Scientist: A phenylalanine sits in a loop beside the helices that form our site on the target, the ferric uptake regulator from Brachyspira.

The target sequence is: MNNTRNTIQKQVILNAVRELKNHPTSEEVYNYIKPNFPSISLGTVYRNLNLLSENNEIQKISIIDDAVRFDHITGEHYHFQCDKCKKLIDINLPYNKDLDEAVSKKYNVEIDKHDIVFIGICKSCKSE

The starting design, a 64-residue minibinder, is: QPEYERTPEYQALNLRLYQVAYSAADDLDKAERQFKAIIKEADKAGWPKIKRIAGQYLRIVQAQ

In silico complex, binder last:
């Protein structure tokens, strides 16, 4: 009973991230669900988003001095953030394992993964 | 967003989907019947997103 409730709540939240597709924050996911799911809490949404990220069902995007965002695309890829409009764009470059190996060798650490966020001006803002 | 997703009929079925999902654990047999009904209505209406999502919830309920 409780396991079924938790599994359905997780799936509802996962579906919301997949439908939004705009790299939502936990608050944005919550606002999307809340009108049809009035008893859901921001805490429940946040915990499930972290669980889904830990299980590799979504990707957690952490940018220094910005809110955490969630990406429905889980394949190895990078992101670009526009400094002007703050929009995130998916960058379909293959995961560069050579960076992991170089860091591991030079610093004697074990690398689980890395992320890259390119910062600049997007196409739309550049043409303004 | 397809235009039909803004209709009152779509929004009503989508709300019903969320309501059944919220209370599904309280009565699994009832939830199974309700998800099956939603899938049938969504299929008849040509609303693949509701049909797909209701199918996901149905499988969770049936796995218990």
């Amino acid at each position: 009973m409780n396991n079924t409730r938790n599994t359905i709540q997780k799936q509802v939240i996962l579906n919301a991230v997949r439908e939004l597709k705009n790299h939502p924050t936990s608050e944005e996911v919550y606002n999307y669900i809340k009108p049809n799911f009035p008893s859901i809490s921001l805490g429940t949404v946040y915990r499930n988003l972290n669980l889904l990220s830990e299980n590799n069902e979504i990707q957690k995007i952490s940018i220094i001095d910005d809110a955490v965002r969630f990406d429905h695309i889980t394949g190895e890829h990078y992101h670009f953030q526009c400094d002007k409009c703050k929009k995130l764009i998916d960058i379909n470059l293959p995961y560069n394992k050579d960076l992991d190996e170089a860091v591991s060798k030079k610093y004697n650490v074990e690398i689980d993964k890395h992320d890259i966020v390119f910062i600049g001006i997007c196409k739309s803002c550049k043409s303004e | 967003q397809p235009e039909y997703e803004r209709t009152p009929e779509y929004q009503a079925l989508n709300l019903r989907l969320y309501q059944v999902a919220y209370s599904a654990a309280d009565d699994l047999d009832k939830a199974e019947r309700q998800f099956k009904a939603i899938i049938k209505e969504a299929d008849k209406a040509g609303w693949p997103k509701i049909k797909r999502i209701a199918g996901q919830y149905l499988r969770i309920v049936q796995a218990q």

How do they meet?

Colleague: The binder's first helix lies against the target's Arg5, Val12, Asn36, Phe37 and Ser39, while its third helix runs along the target from Thr7 to Glu19. Every structure and every effect on binding here is computed rather than measured.

Scientist: Does Y18G disrupt the binder's association with the target?

Colleague: No, predicted association is about the same, and the starting design stays. Tyr18, on the binder's first helix, rests against the target's Val12, Asn36 and Phe37, whereas glycine only grazes the last two. Losing the whole ring costs surprisingly little, which suggests that this tyrosine contributes less than its contacts imply.

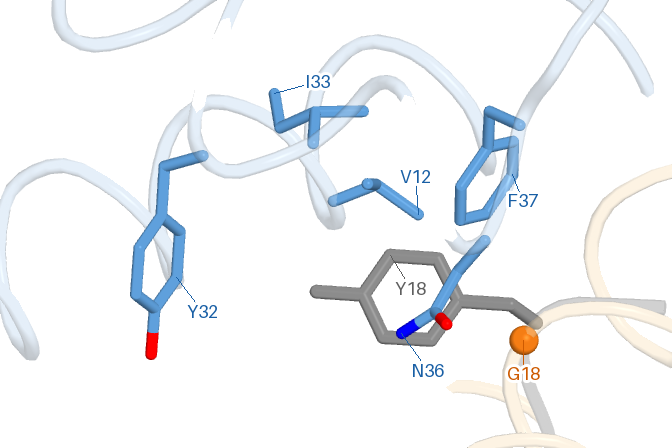
Y18G, with the old side chain in gray, the new residue in orange and the target's Val12, Tyr32, Ile33, Asn36 and Phe37 in blue. The close-ups each come from a single predicted structure, whose polar contacts are dashed; the description keeps to bonds found in a majority of the models.

Scientist: Does the I53F candidate still hold onto the target as well as before?

Colleague: Yes, and far better in the prediction, so it becomes the best design so far. Ile53, on the binder's third helix, touches the target's Asn15. Phenylalanine keeps that contact and also reaches the target's Glu19. Its broad ring probably covers more of this helix, since even polar side chains offer carbon atoms to pack against.

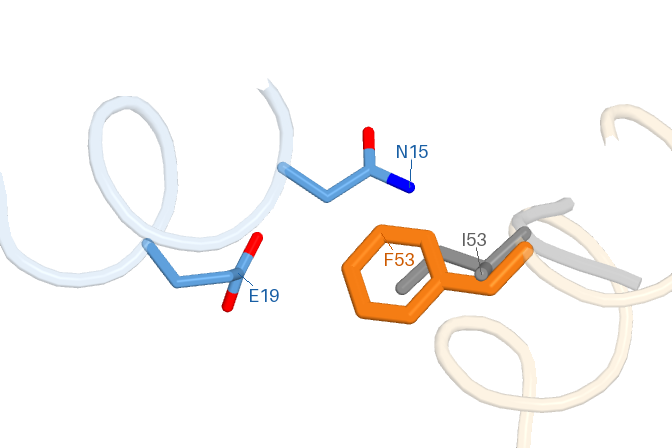
I53F beside the target's Asn15 and Glu19.

Scientist: With Phe53 in the binder, does Q56N bring about stronger binding?

Colleague: No, predicted binding weakens, so the binder keeps Gln56. At this third-helix position, both amides lie against the target's Gln11 and hydrogen-bond to its Asn15. Asparagine is one carbon shorter, but the contacts don't explain the loss.

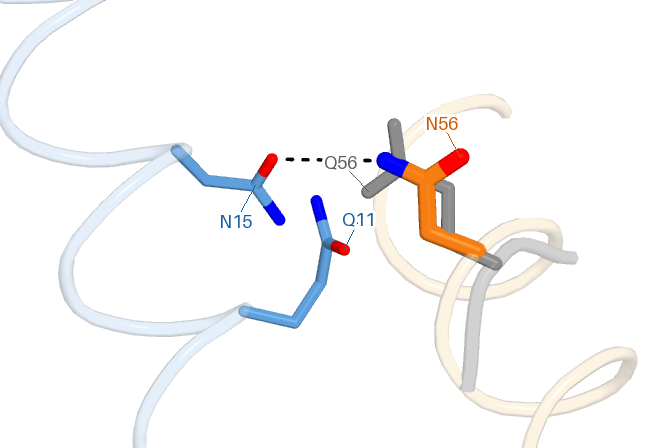
Q56N with the target's Gln11 and Asn15.

Scientist: Where does Y18F+Q64L stand relative to the best design so far?

Colleague: Far behind in predicted binding, and neither substitution is kept. Phenylalanine at binder position 18 preserves the tyrosine's contacts. At the binder's tail, leucine still touches the target's Thr4 but cannot form the hydrogen bond that Gln64 makes. That loss may matter, even though binder Tyr22 gains a hydrogen bond to target Ser39, but the two substitutions can't be judged separately.

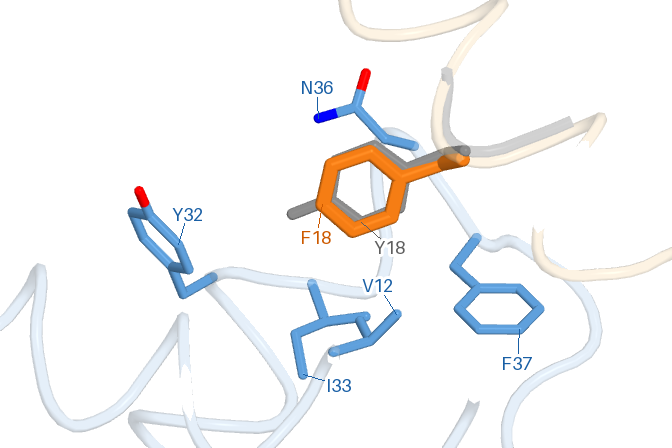
Y18F among the target's Val12, Tyr32, Ile33, Asn36 and Phe37.

Scientist: Does N14S+D26F make this a weaker binder?

Colleague: Yes, it is predicted to be far weaker, and the pair is dropped. Both sit on the binder's first helix. Position 14 only brushes the target's Asn36 either way. Binder Asp26 forms a salt bridge with target Arg5, which phenylalanine scarcely reaches. The lost charge, the bulky ring or the serine could each play a part.

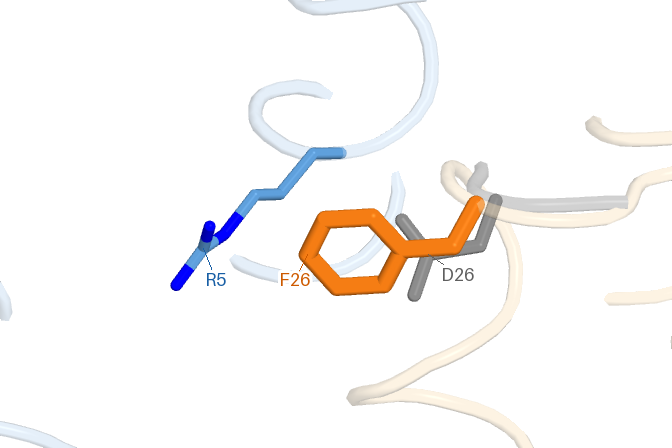
D26F near the target's Arg5.

Scientist: Does Y18I+F53K do anything to binding at all?

Colleague: Yes, it greatly weakens modelled binding, so both are discarded. The binder's Ile18 keeps the target's Asn36 but loses Val12 and Phe37. Its Lys53 still touches target Asn15 and forms a salt bridge with target Glu19. Meanwhile binder Lys49 loses its own packing and salt bridge with that glutamate, and binder Leu15 leaves Asn36. The new charge pair thus seems merely to replace an existing one while packing is lost.

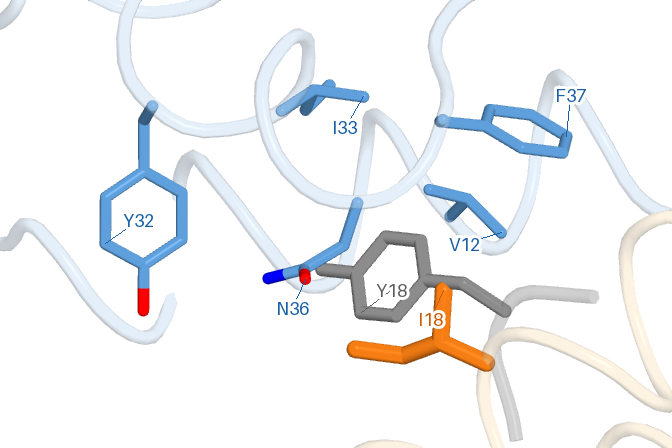
Y18I with the target's Val12, Asn36 and Phe37.

Scientist: Does I60V disrupt association with the target?

Colleague: Yes, computed association is weaker, and the binder keeps Ile60. From the third helix, that isoleucine fits against the target's Thr7, Ile8 and Gln11. Valine, one carbon smaller, no longer reaches Gln11, so the extra reach appears useful.

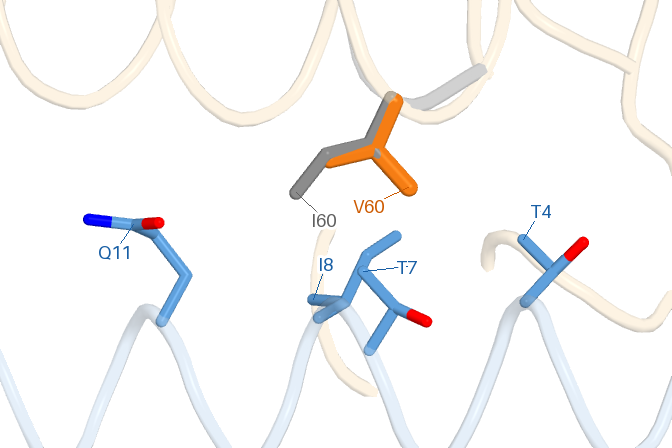
I60V beside the target's Thr4, Thr7, Ile8 and Gln11.

Scientist: Does the N14Y+Q56M candidate hold on as well as the best design so far?

Colleague: No, it is predicted to hold on far less well and is set aside. Beforehand, binder Asn14 grazes target Asn36, and binder Gln56 touches target Gln11 and hydrogen-bonds to Asn15. A methionine side chain is a poor partner for that bond, and tyrosine adds bulk. The candidate has no reliable placement on the target, though, so the cause is uncertain.

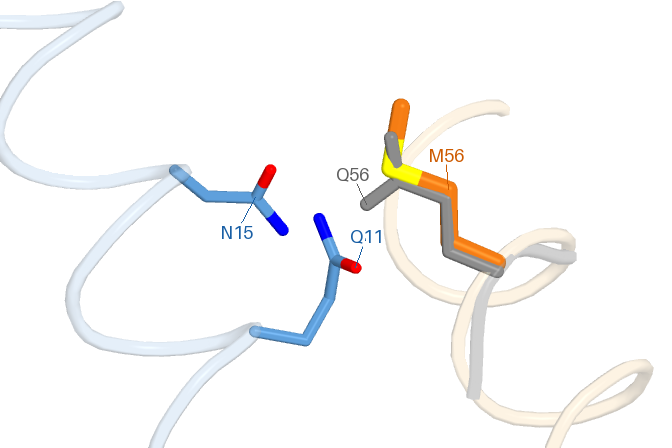
Q56M with the target's Gln11 and Asn15.

Scientist: Does A21E bring about stronger binding?

Colleague: No, predicted binding weakens sharply, so alanine stays. Ala21, on the binder's first helix, lightly touches the target's hydrophobic Ile8 and Val12. With glutamate, no dependable bound arrangement emerges. A longer, charged side chain would plausibly crowd this spot and shed water without a partner to compensate.

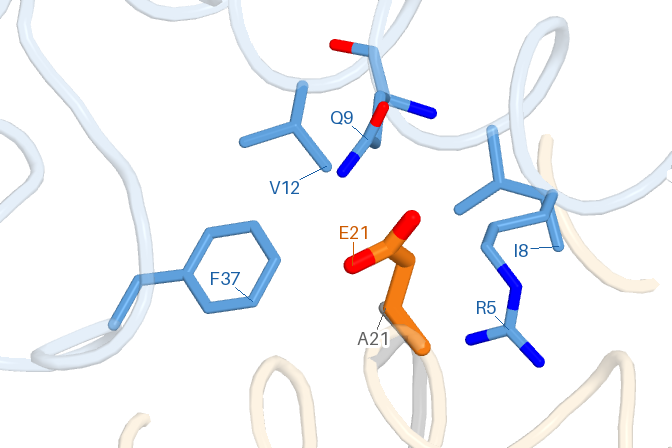
A21E laid onto the earlier design's pose, near the target's Arg5, Ile8, Gln9, Val12 and Phe37.

Scientist: Where does Y57W stand against the best design so far?

Colleague: Far behind, by prediction, and the binder retains Tyr57. This third-helix tyrosine lies against the target's Gln11 and Val12 and hydrogen-bonds to its Asn15. Tryptophan is larger and lacks the hydroxyl, so it may be unable to do both jobs. Its own contacts are unclear because the binder's position becomes uncertain.

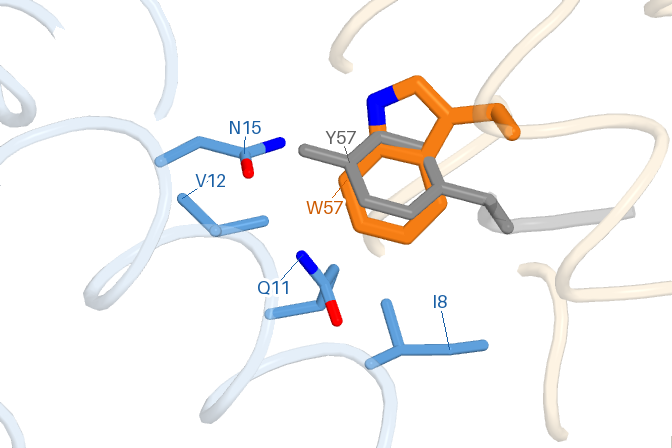
Y57W with the target's Ile8, Gln11, Val12 and Asn15.

Scientist: Might A21R+A25G make this a weaker binder?

Colleague: Yes, much weaker as modelled, and neither is carried forward. The binder's Ala21 sits by target Ile8 and Val12, and its Ala25 rests on target Arg5. After the change there is no trustworthy pose. Arginine may be too long and polar for that hydrophobic spot, and glycine may loosen the first helix, but their shares are unknown.

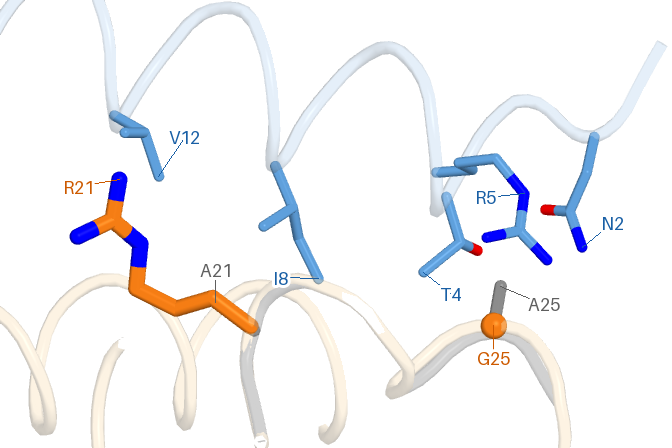
A21R+A25G laid onto the earlier design's pose, with the target's Thr4, Arg5, Ile8 and Val12.

Scientist: Does L15F+A21D have any effect on binding?

Colleague: Yes, predicted binding falls steeply, and the pair is rejected. Leu15, on the binder's first helix, ordinarily touches the target's Asn36, but this candidate can't be placed with confidence. Aspartate would put a charge beside target Ile8 and Val12, as glutamate would, although the phenylalanine could also contribute.

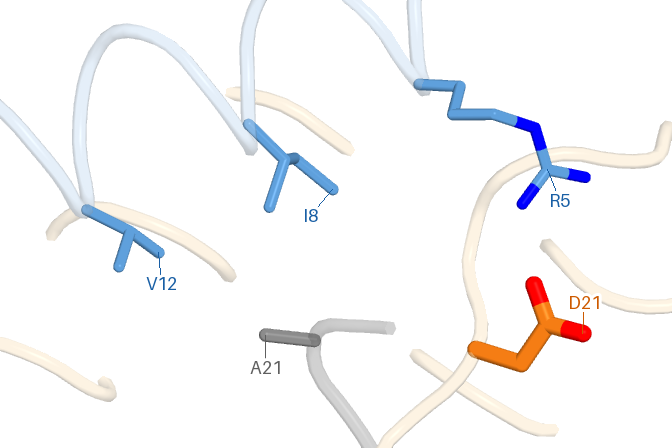
A21D laid onto the earlier design's pose, beside the target's Arg5, Ile8 and Val12.

Scientist: Does Q56S disrupt the binder's association with the target?

Colleague: No, predicted association improves, and Ser56 joins Phe53 in the best design so far. Like glutamine, serine touches the target's Gln11 and hydrogen-bonds to its Asn15, so the contacts don't reveal why it helps. A compact hydroxyl might make that bond more easily. Shortening alone isn't the explanation, since asparagine fares worse than glutamine.

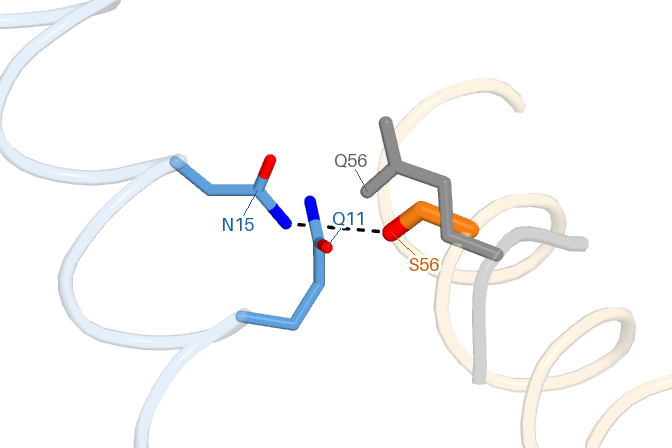
Q56S beside the target's Gln11 and Asn15.

Scientist: Does the S56E candidate still hold on as well?

Colleague: No, it is expected to hold on less well, so serine remains. Glutamate keeps the serine's contacts and adds a hydrogen bond to the target's Gln11, while binder Ala25 loses touch with target Thr4. The cost of confining a flexible, charged side chain may outweigh the added bond.

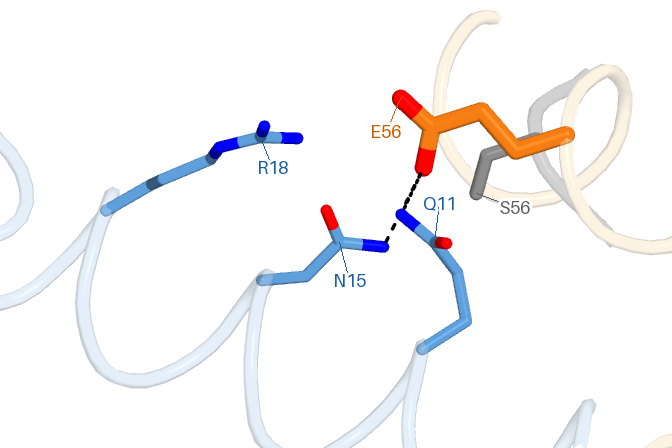
S56E with the target's Gln11, Asn15 and Arg18.

Scientist: Does D26I give stronger binding than the best design so far?

Colleague: No, computed binding roughly matches it, and the binder keeps Asp26. Isoleucine gives up the salt bridge to the target's Arg5 and finds no lasting contact in exchange. The bridge therefore looks dispensable, perhaps because water competes for both charges. Its loss alone is unlikely to explain N14S+D26F.

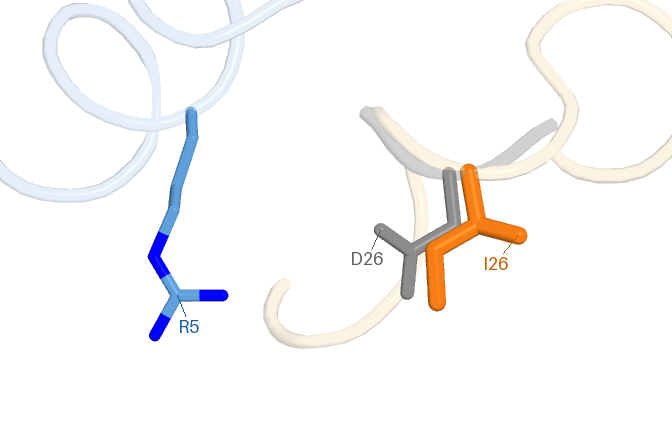
D26I near the target's Arg5.

Scientist: Where does A21V stand in terms of binding?

Colleague: About level in the prediction, so alanine is retained. Valine lightly touches the target's Ile8 and Val12, and now Phe37 too. Binder Asn14 gains a hydrogen bond to target Asn36, while binder Leu15 loses that residue and binder Tyr18 loses target Val12. A small hydrophobic side chain seems to be accommodated, with some adjustment around it.

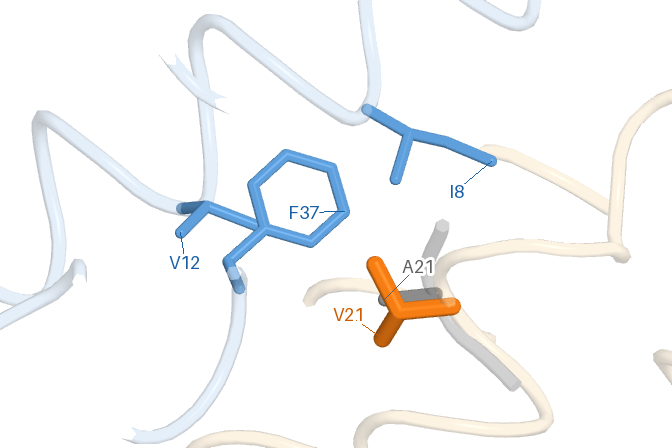
A21V among the target's Ile8, Val12 and Phe37.

Scientist: Does Y18W+Y22E make this a weaker binder?

Colleague: It is predicted to be stronger, in fact, and both enter the best design so far. Binder Trp18 keeps the target's Val12, Asn36 and Phe37 and extends to Tyr32 and Ile33. One helical turn along, binder Glu22 touches target Phe37 and Ser39 as tyrosine does, and adds hydrogen bonds to that serine's backbone and side chain.

Elsewhere, the binder's Leu15 and Ala25 lose the target's Asn36 and Thr4 respectively, and binder Glu5 comes near the like-charged target Glu19. Wider packing and new hydrogen bonds plausibly outweigh those costs, but neither substitution can take the credit alone.

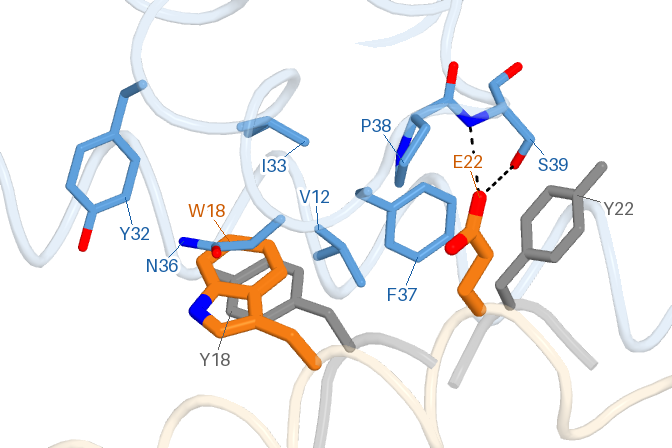
Y18W+Y22E with the target's Val12, Tyr32, Ile33, Asn36, Phe37, Pro38 and Ser39.

Scientist: Does A21Q do anything to binding?

Colleague: Yes, it severely weakens predicted binding, and the binder keeps Ala21. The alanine just meets the target's Ile8, Val12 and Phe37, whereas the glutamine candidate has no convincing pose. Glutamine is uncharged, so length or polarity seems enough to cause trouble here.

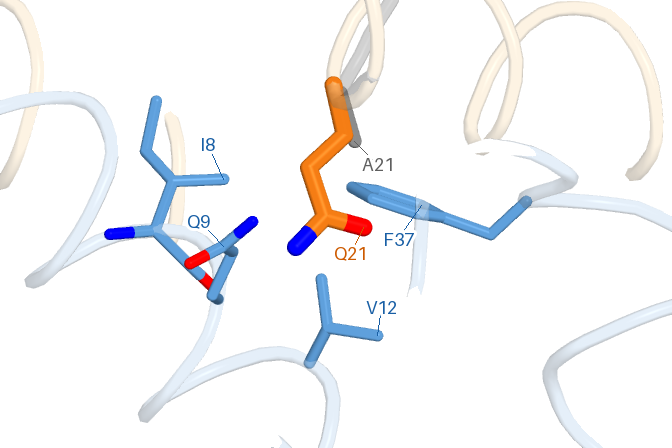
A21Q laid onto the earlier design's pose, near the target's Ile8, Gln9, Val12 and Phe37.

Scientist: Which design comes out best overall?

Colleague: The one carrying Y18W+Y22E+I53F+Q56S. Its predicted binding is far better than the starting design's, and its interface is modelled with confidence.

Its sequence is: QPEYERTPEYQALNLRLWQVAESAADDLDKAERQFKAIIKEADKAGWPKIKRFAGSYLRIVQAQ

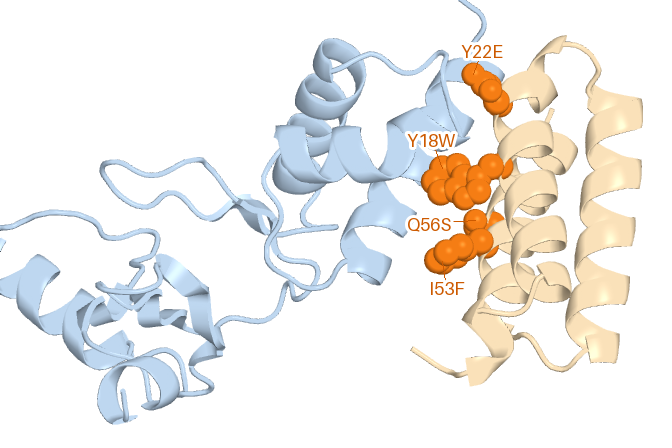
The whole final complex, with the target in pale blue, the binder in pale orange and the side chains of Y18W+Y22E+I53F+Q56S as orange spheres.

Scientist: What does this target want from a binder?

Colleague: The predictions favor a third helix that combines packing with hydrogen bonds around the target's Gln11 and Asn15. On the binder, that means phenylalanine at 53, which gives the largest single gain, serine at 56, tyrosine at 57 and isoleucine at 60. On the first helix, they favor Trp18 together with Glu22, a broad ring against the patch around target Phe37 and a hydrogen-bond acceptor for target Ser39. Binder position 21 does best small and nonpolar, as alanine or valine.

At the edges, binder Lys49 pairs with target Glu19 and binder Gln64 bonds to target Thr4, though neither is tested alone, and the salt bridge to target Arg5 appears optional. The predictions argue against charged or long polar side chains at binder position 21, asparagine or glutamate in place of Ser56, tryptophan at 57 and valine at 60. They also caution against trusting an added hydrogen bond or salt bridge without checking what is lost around it.